Mutating a nanobody against a Bacillota nucleotidyltransferase

The target was a nucleotidyltransferase from Bacillota: MDNREISERINRFVESVIPEYNPEKIVLYGSYAKGTNNENSDIDIAIIVDEVKGSFLEKEARLYKIRRNIDSNIEPILIEKNSDRSGFLNHILSYGQILFSR

The starting nanobody was: QVQLQESGGGLVQPGGSLRLSCTASESISWIPAMGWYRQISGKERELVARIYLIGGGTDYSDSVKGRFTITRDNTKNTVYLQMNSLKRGDTAVYYCNAKPTLPLDEEDIWGQGTQVTVSS

Predicted structure:
């Protein structure tokens, strides 16, 4: 599968996520953003929202439902913008590819 | 590979308007972001405006906010920059840019540039 096809699948995932989550940003990170990926690498995508209303676990699980018909290698993570206690959000923003920003 | 063709540059008086167009050789609905950069003589290329093609978010540099508007037409594979209230300091070569989803495996795509000259 070439980079164009992978990019199209990532973009379909982003398009499906935006109306359900109203994210502030969506960021590609990990090996695909660093160029160190192989055929077995996850496609790591962070969905950054202002706040999660309702169950965080259910909202995160819904992301896996969305990817199901797109690409099973997509590894989504849901991040509340103001809950970055480990510095993970700042870290992925330092090198990640911004796919969407509001 | 996507190719970008710019048009609409030219000579205009201060206070005037120009509309730049950037047409992609393929559908742009799958590209995450496109935008305009400019290079003022003697300076480095700087972002002017960006549009996120999925979801439609926009960014503008502070120097053009309120005067420039970036829009898109996916049916024509085209991104536009409407430049109003032009100032002599807007004189530059303007470049269209498309940002790939996978940045290390695909470099940014650039047009050849179009000259905008604001002069009386």
């Amino acid at each position: 599968m070439d980079n164009r096809e992978i990019s199209e699948r990532i973009n379909r995932f982003v398009e499906s996520v935006i109306p359900e989550y109203n994210p502030e940003k969506i960021v590609l990170y990990g090996s695909y953003a660093k160029g160190t990926n192989n055929e077995n690498s996850d496609i790591d995508i962070a969905i950054i929202v202002d706040e999660v209303k309702g169950s965080f676990l259910e909202k995160e699980a819904r992301l896996y439902k969305i990817r199901r018909n797109i690409d099973s290698n997509i590894e989504p993570i849901l991040i509340e913008k103001n809950s970055d206690r480990s510095g993970f959000l700042n870290h992925i923003l330092s090198y990640g590819q911004i796919l969407f920003s509001r | 590979q996507v190719q970008l063709q710019e048009s609409g540059g030219g000579l205009v008086q201060p206070g005037g308007s120009l509309r730049l167009s950037c047409t992609a050789s393929e559908s742009i609905s799958w590209i995450p972001a496109m935008g305009w950069y400019r290079q003022i003589s003697g300076k480095e290329r700087e972002l002017v405006a960006r549009i996120y093609l999925i979801g439609g978010g926009t960014d503008y540099s502070d120097s053009v906010k309120g005067r420039f508007t970036i829009t898109r037409d996916n049916t024509k594979n085209t991104v536009y920059l409407q430049m109003n209230s032009l100032k002599r300091g807007d004189t530059a070569v303007y470049y269209c840019n498309a940002k790939p989803t996978l940045p290390l495996d695909e470099e940014d795509i650039w047009g050849q540039g179009t000259q905008v000259t604001v002069s009386s």

All structures and binding effects here were computed, and none was tested by experiment.

The first trial, P103R in the binder's CDR3, appeared detrimental to predicted binding. It exchanged a rigid proline for a long, positively charged arginine. Neither the starting design nor the variant could be placed reliably on the target, so no contact could explain the difference, and the starting design was kept.

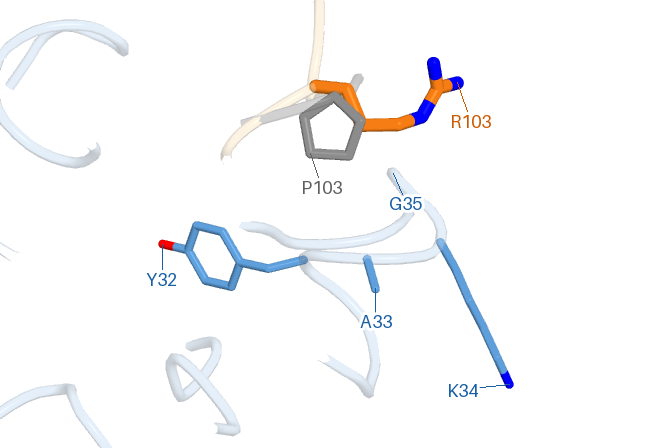
P103R near target Tyr32, Ala33, Lys34 and Gly35 with the two binders superimposed, showing the old side chain in gray, the new one in orange and target residues in blue. Throughout, dashed lines are the polar contacts of just the one model drawn; the text counts only contacts that most of the models share.

Per the model, P100L, also in CDR3, probably lowered affinity relative to the starting design. Leucine offered a freer backbone and more hydrophobic surface, but the binding mode stayed uncertain and gave no structural reason for the loss. The binder kept Pro100.

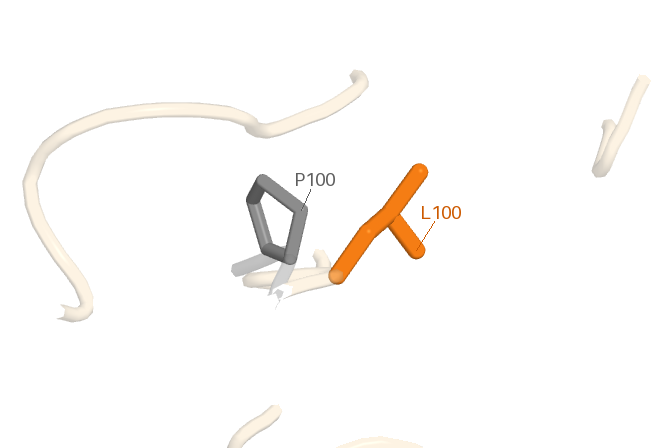
P100L with the two binders superimposed and no target residue near enough to draw.

With P32L in CDR1, predicted engagement of the target intensified greatly. The nanobody now took up a well-defined position, with its Leu32 against Leu99 on a strand of the target. Two leucines make a natural hydrophobic pairing, and removing proline may also have let CDR1 adopt a shape that fitted the surface, though the trial could not separate these effects. The P32L variant became the best design so far.

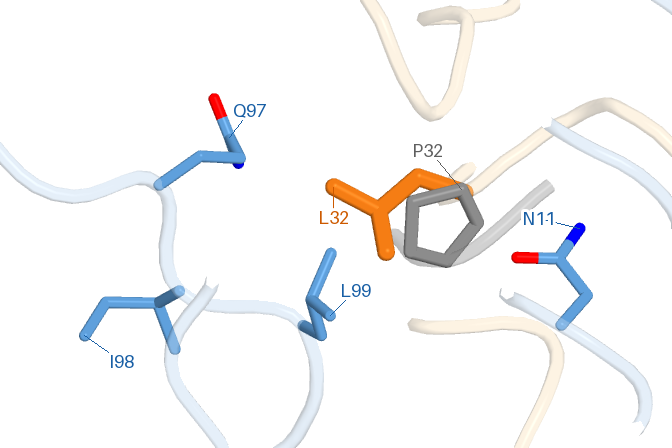
P32L with target Asn11, Gln97, Ile98 and Leu99.

Setting I31V against the best design so far gave a tie in predicted binding. This CDR1 residue hydrogen-bonded through its backbone to Asn11, on the target's N-terminal helix, both before and after the mutation. A main-chain bond would plausibly be indifferent to a side chain one carbon shorter. Isoleucine was retained.

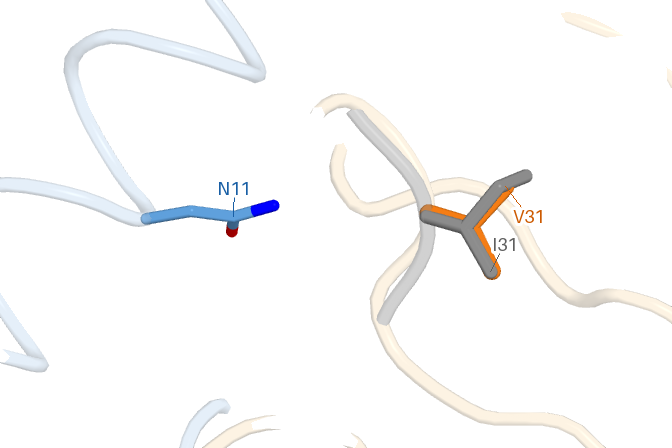
I31V beside target Asn11.

Our model estimated that L102M in CDR3 diminished binding. The leucine had nestled against Ile6, Ile10 and Tyr32, a hydrophobic patch on the target's helices. Methionine kept those partners and reached target Asn3, while binder Leu32 gained a contact with target Gln97 and binder Tyr52 with target Ile98. The added contacts did not account for a loss, but perhaps branched leucine fitted the patch better than flexible methionine. The mutation was dropped.

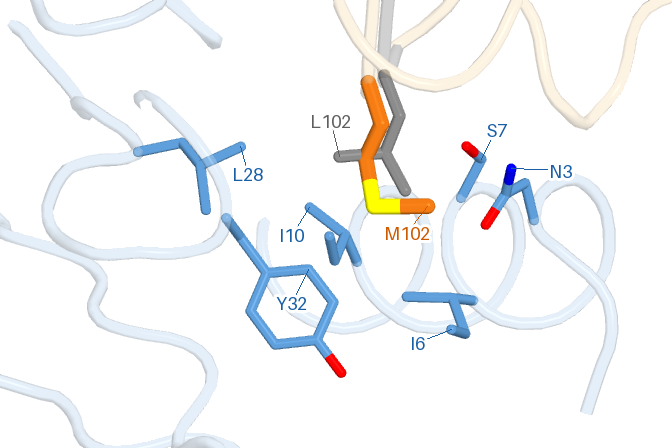
L102M among target Asn3, Ile6, Ser7, Ile10, Leu28 and Tyr32.

The binder bearing I54V in CDR2 was predicted to engage the target about as tightly as the best design so far. Isoleucine lay across Asn11, Val14 and Glu15 of the target's N-terminal helix, whereas valine reached only Val14 and Glu15. The smaller branched side chain apparently preserved the packing that mattered, but it brought no gain and was not carried forward.

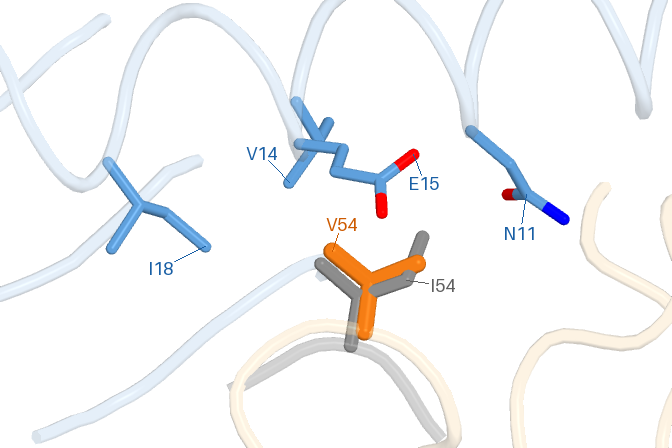
I54V with target Asn11, Val14, Glu15 and Ile18.

W30S in CDR1 appeared harmful to binding in the model. Tryptophan had rested against target Arg4, and serine touched both Arg4 and Ser7. Meanwhile binder Glu106 lost its salt bridge to Arg4 and hydrogen-bonded to that residue's backbone instead. An indole ring offers arginine a broad, electron-rich face that serine lacks, so losing the ring, the salt bridge or both could have been responsible. Tryptophan stayed.

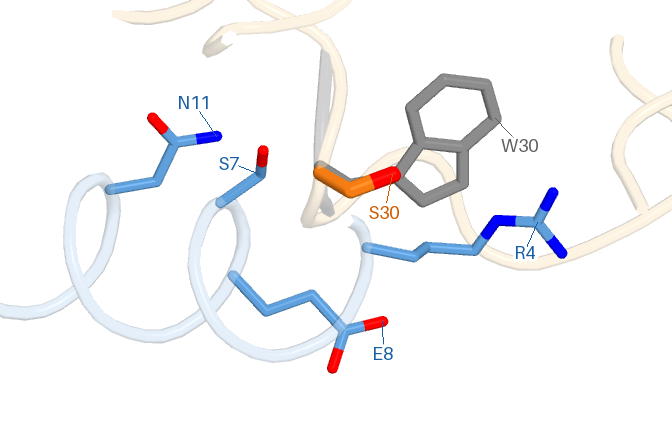
W30S with target Arg4, Ser7, Glu8 and Asn11.

According to the model, W30L probably lowered affinity sharply. Where tryptophan had lain against target Arg4, the leucine variant had no dependable placement on the target at all. Hydrophobicity alone therefore seemed insufficient at this position, and the variant was set aside.

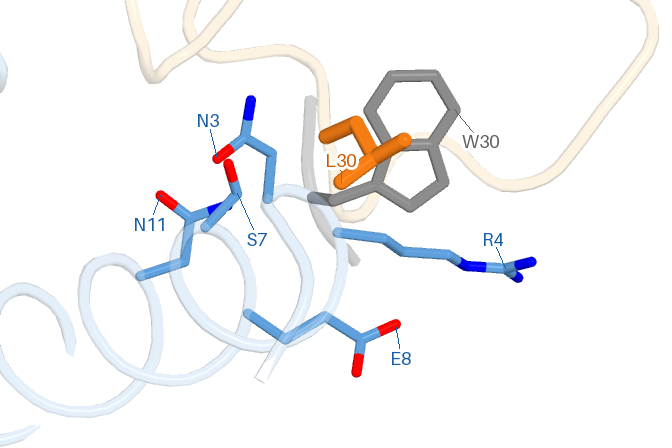
W30L with target Asn3, Arg4, Ser7, Glu8 and Asn11.

Computed engagement of the target by the W30E variant waned severely. A glutamate might in principle have paired with target Arg4, but the nanobody again lost its defined binding mode. An opposite charge was apparently no substitute for the aromatic ring, and the best design so far still carried P32L alone.

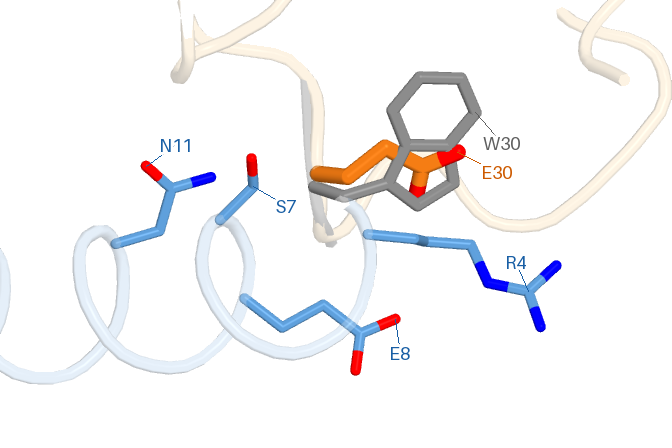
W30E with target Arg4, Ser7, Glu8 and Asn11.

Between G55R in CDR2 and the best design so far, the predicted advantage lay with the existing design. Glycine had only grazed target Phe100, while arginine leaned on target Ile18. Bringing a charged side chain to these hydrophobic residues may have been costly, or the loop may have needed glycine's backbone freedom. Glycine was kept.

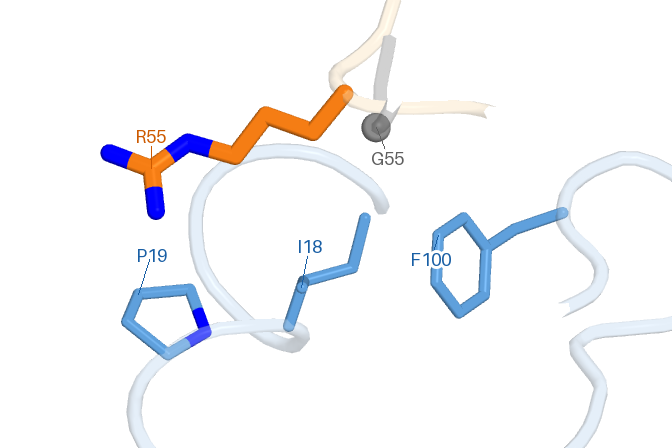
G55R with target Ile18, Pro19 and Phe100.

Our model estimated that S29Q in CDR1 weakened binding. Serine had both touched and hydrogen-bonded to target Glu8, while its backbone bonded to target Asn11. Glutamine preserved the packing and the backbone bond but lost the bond to Glu8, and a new contact between binder Thr101 and target Asn11 did not compensate. The short hydroxyl side chain probably had the right reach for the carboxylate, and it was retained.

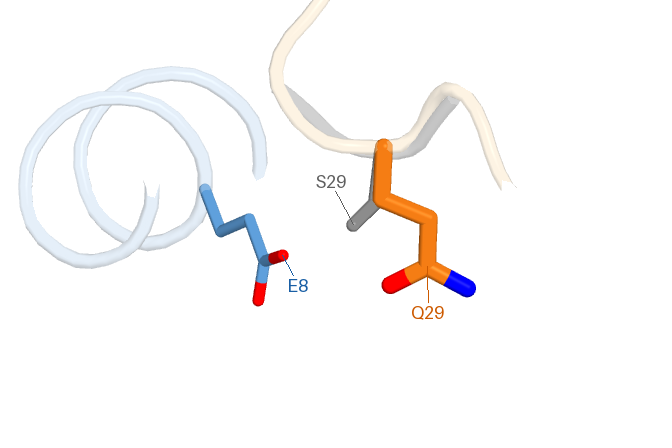
S29Q beside target Glu8.

The binder bearing D105G in CDR3 was predicted to engage the target more tightly than the best design so far. Aspartate had simply rested against Asn3 at the start of the target's helix, whereas glycine made a backbone hydrogen bond to it. Binder Leu32 also picked up target Gln97. Glycine may have let the main chain turn into a bonding position, and removing a charge from the interface may have helped. P32L/D105G became the best design so far.

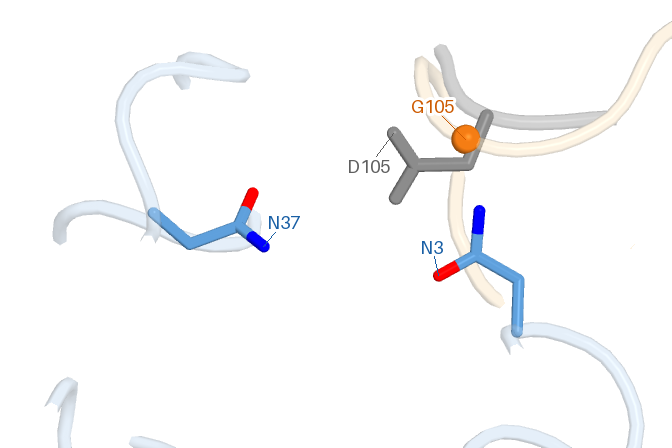
D105G with target Asn3 and Asn37.

On this new background, W30Q appeared highly detrimental to predicted binding. Without the tryptophan against target Arg4, the nanobody could no longer be positioned with confidence. Small, aliphatic, acidic and amide replacements had now all fared worse, which suggested a need for the large aromatic ring. The contacts did not reveal why serine had done the least harm. The mutation was discarded.

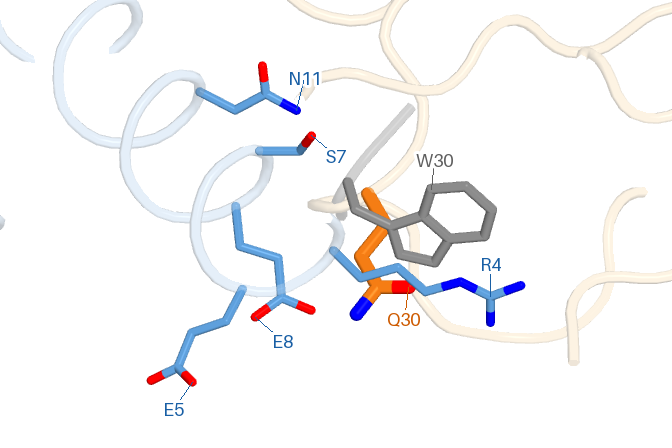
W30Q with the two binders superimposed, near target Arg4, Glu5, Ser7, Glu8 and Asn11.

Per the model, T101Q in CDR3 probably reduced affinity by a large margin. Threonine sat against target Ser7 and Ile10 and hydrogen-bonded to Asn11. Glutamine did all of this and also reached target Leu99, but its neighbors suffered. Binder Ile31 lost its backbone bond to target Asn11, and binder Leu102 lost both its backbone bond to target Ser7 and its contact with Ile10. The longer side chain seemed to wedge both loops away from the helix, and threonine stayed.

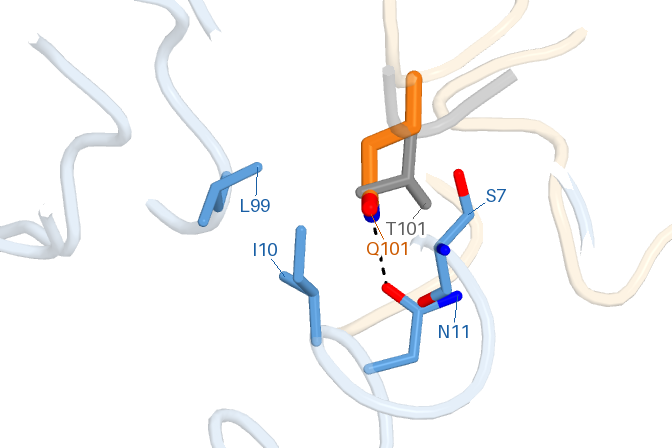
T101Q with target Ser7, Ile10, Asn11 and Leu99.

Predicted engagement waned with I31K in CDR1. The backbone bond to target Asn11 survived, as it had with valine, but the surroundings shifted. New contacts joined binder Trp30, Pro100 and Glu106 to target Glu8, Gln97 and Ser7, respectively. Binder Ser29 no longer packed against target Glu8, nor binder Glu106 against target Arg4, and binder Leu102 lost its backbone bond to target Ser7. A long, charged side chain may have disturbed a loop arrangement that isoleucine and valine both supported. It was not adopted.

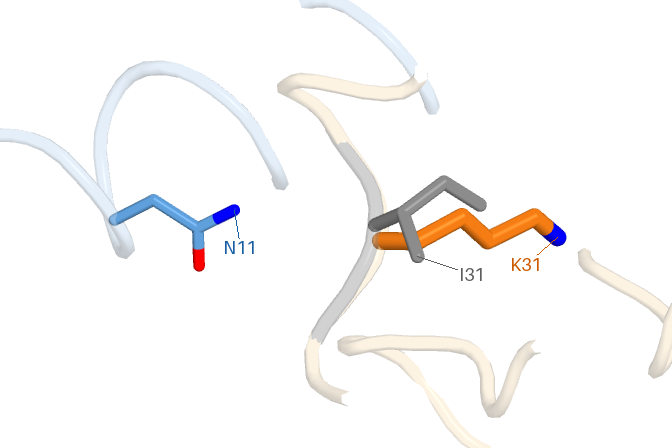
I31K beside target Asn11.

Comparing L104M in CDR3 with the best design so far produced a predicted draw. Leucine touched target Lys34 and Gly35, where a helix gave way to a loop, and methionine touched only Gly35. The lysine contact thus seemed to contribute little. Leucine remained in place.

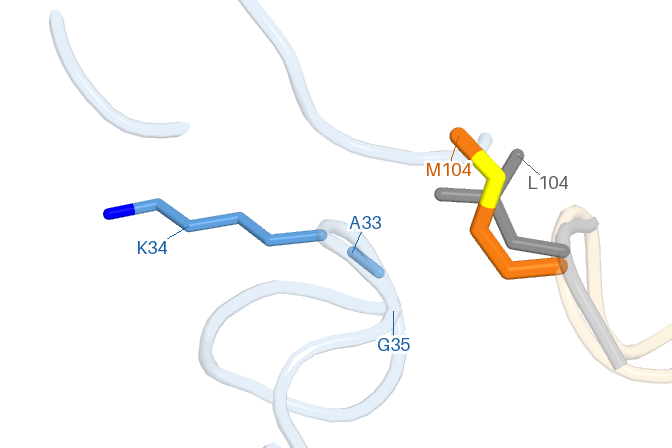
L104M with target Ala33, Lys34 and Gly35.

Our model estimated that Y52H in CDR2 left binding essentially unchanged. Tyrosine had merely brushed Ile98 and Leu99 on the target's strand, and histidine made no consistent contact, although binder Trp30 gained one with target Ser7. There was probably little to lose at so marginal a position, and tyrosine was kept.

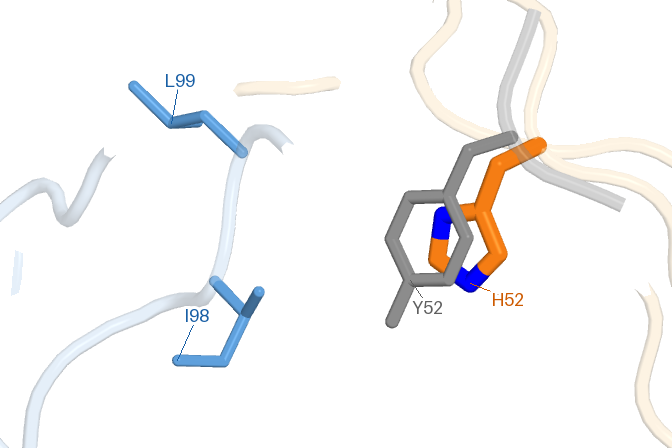
Y52H with target Ile98 and Leu99.

The binder bearing L104D was expected to hold the target about as tightly as the best design so far. Like methionine, aspartate kept the contact with target Gly35 and gave up the one with Lys34, forming no salt bridge to it. That such different side chains were tolerated suggested a position at the solvent-exposed rim. The mutation was not carried forward.

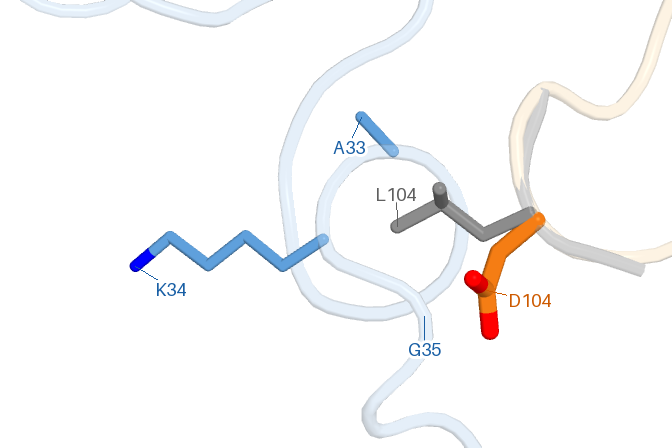
L104D with target Ala33, Lys34 and Gly35.

G57R in CDR2 appeared beneficial to predicted binding. Glycine had scarcely reached Ser101 on the target's strand, whereas arginine lay against it and formed a hydrogen bond. Binder Trp30 also gained a contact with target Ser7. Arginine's length probably let it span the gap, and here it found a polar partner, which it had lacked at binder position 55. The mutation was kept.

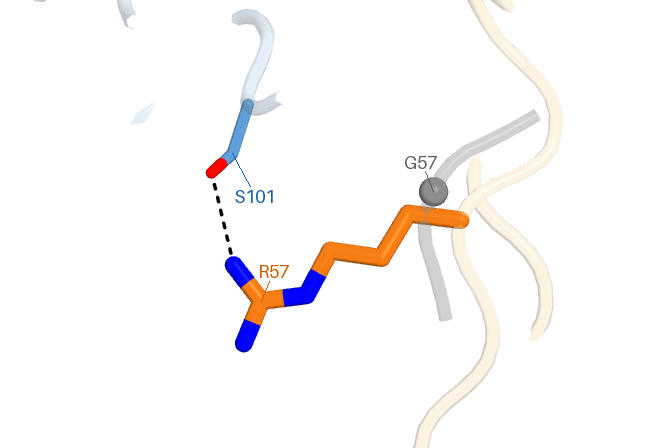
G57R beside target Ser101.

The best design overall was P32L/G57R/D105G, which had a confidently modeled interface and was predicted to bind far better than the starting nanobody: QVQLQESGGGLVQPGGSLRLSCTASESISWILAMGWYRQISGKERELVARIYLIGGRTDYSDSVKGRFTITRDNTKNTVYLQMNSLKRGDTAVYYCNAKPTLPLGEEDIWGQGTQVTVSS

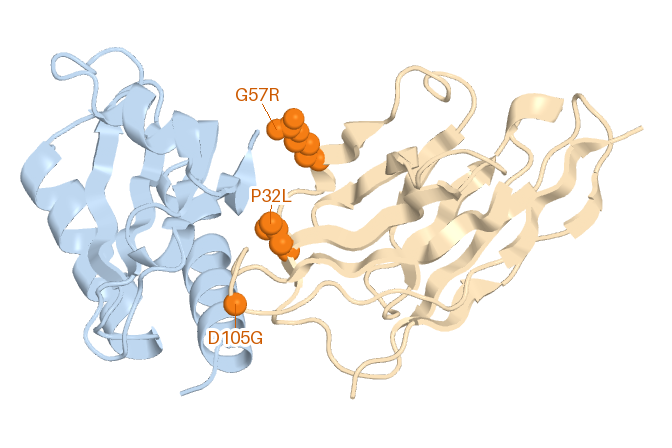
The final complex, with the target in pale blue, the binder in pale orange and the side chains that differ from the start as orange spheres.

Taken together, the predictions favored a binder that gripped the target's N-terminal helix from Asn3 to Glu15 and extended onto the strand from Gln97 to Ser101. Along the helix, they favored a short hydrogen-bonding serine at binder position 29 for target Glu8, and tryptophan at 30 for target Arg4. In CDR3 they favored a compact threonine at 101 for target Asn11, leucine at 102 for the target's Ile6, Ile10 and Tyr32, and glycine at 105 for a backbone bond to target Asn3. Either isoleucine or valine served at binder positions 31 and 54. Along the strand, the preference was for hydrophobic leucine at binder position 32 against target Leu99, and a long hydrogen-bond donor, arginine, at 57 for target Ser101. Binder positions 52 and 104 tolerated the replacements tried.

The predictions argued most strongly against replacing the binder's Trp30 or lengthening its Thr101 to glutamine. They also disfavored glutamine at 29, lysine at 31, arginine at 55 and methionine at 102, as well as P100L and P103R, though these two were tried only before a binding mode had emerged. Extra contacts alone did not assure better predicted binding, particularly when a longer side chain gained them at the expense of existing hydrogen bonds to the helix.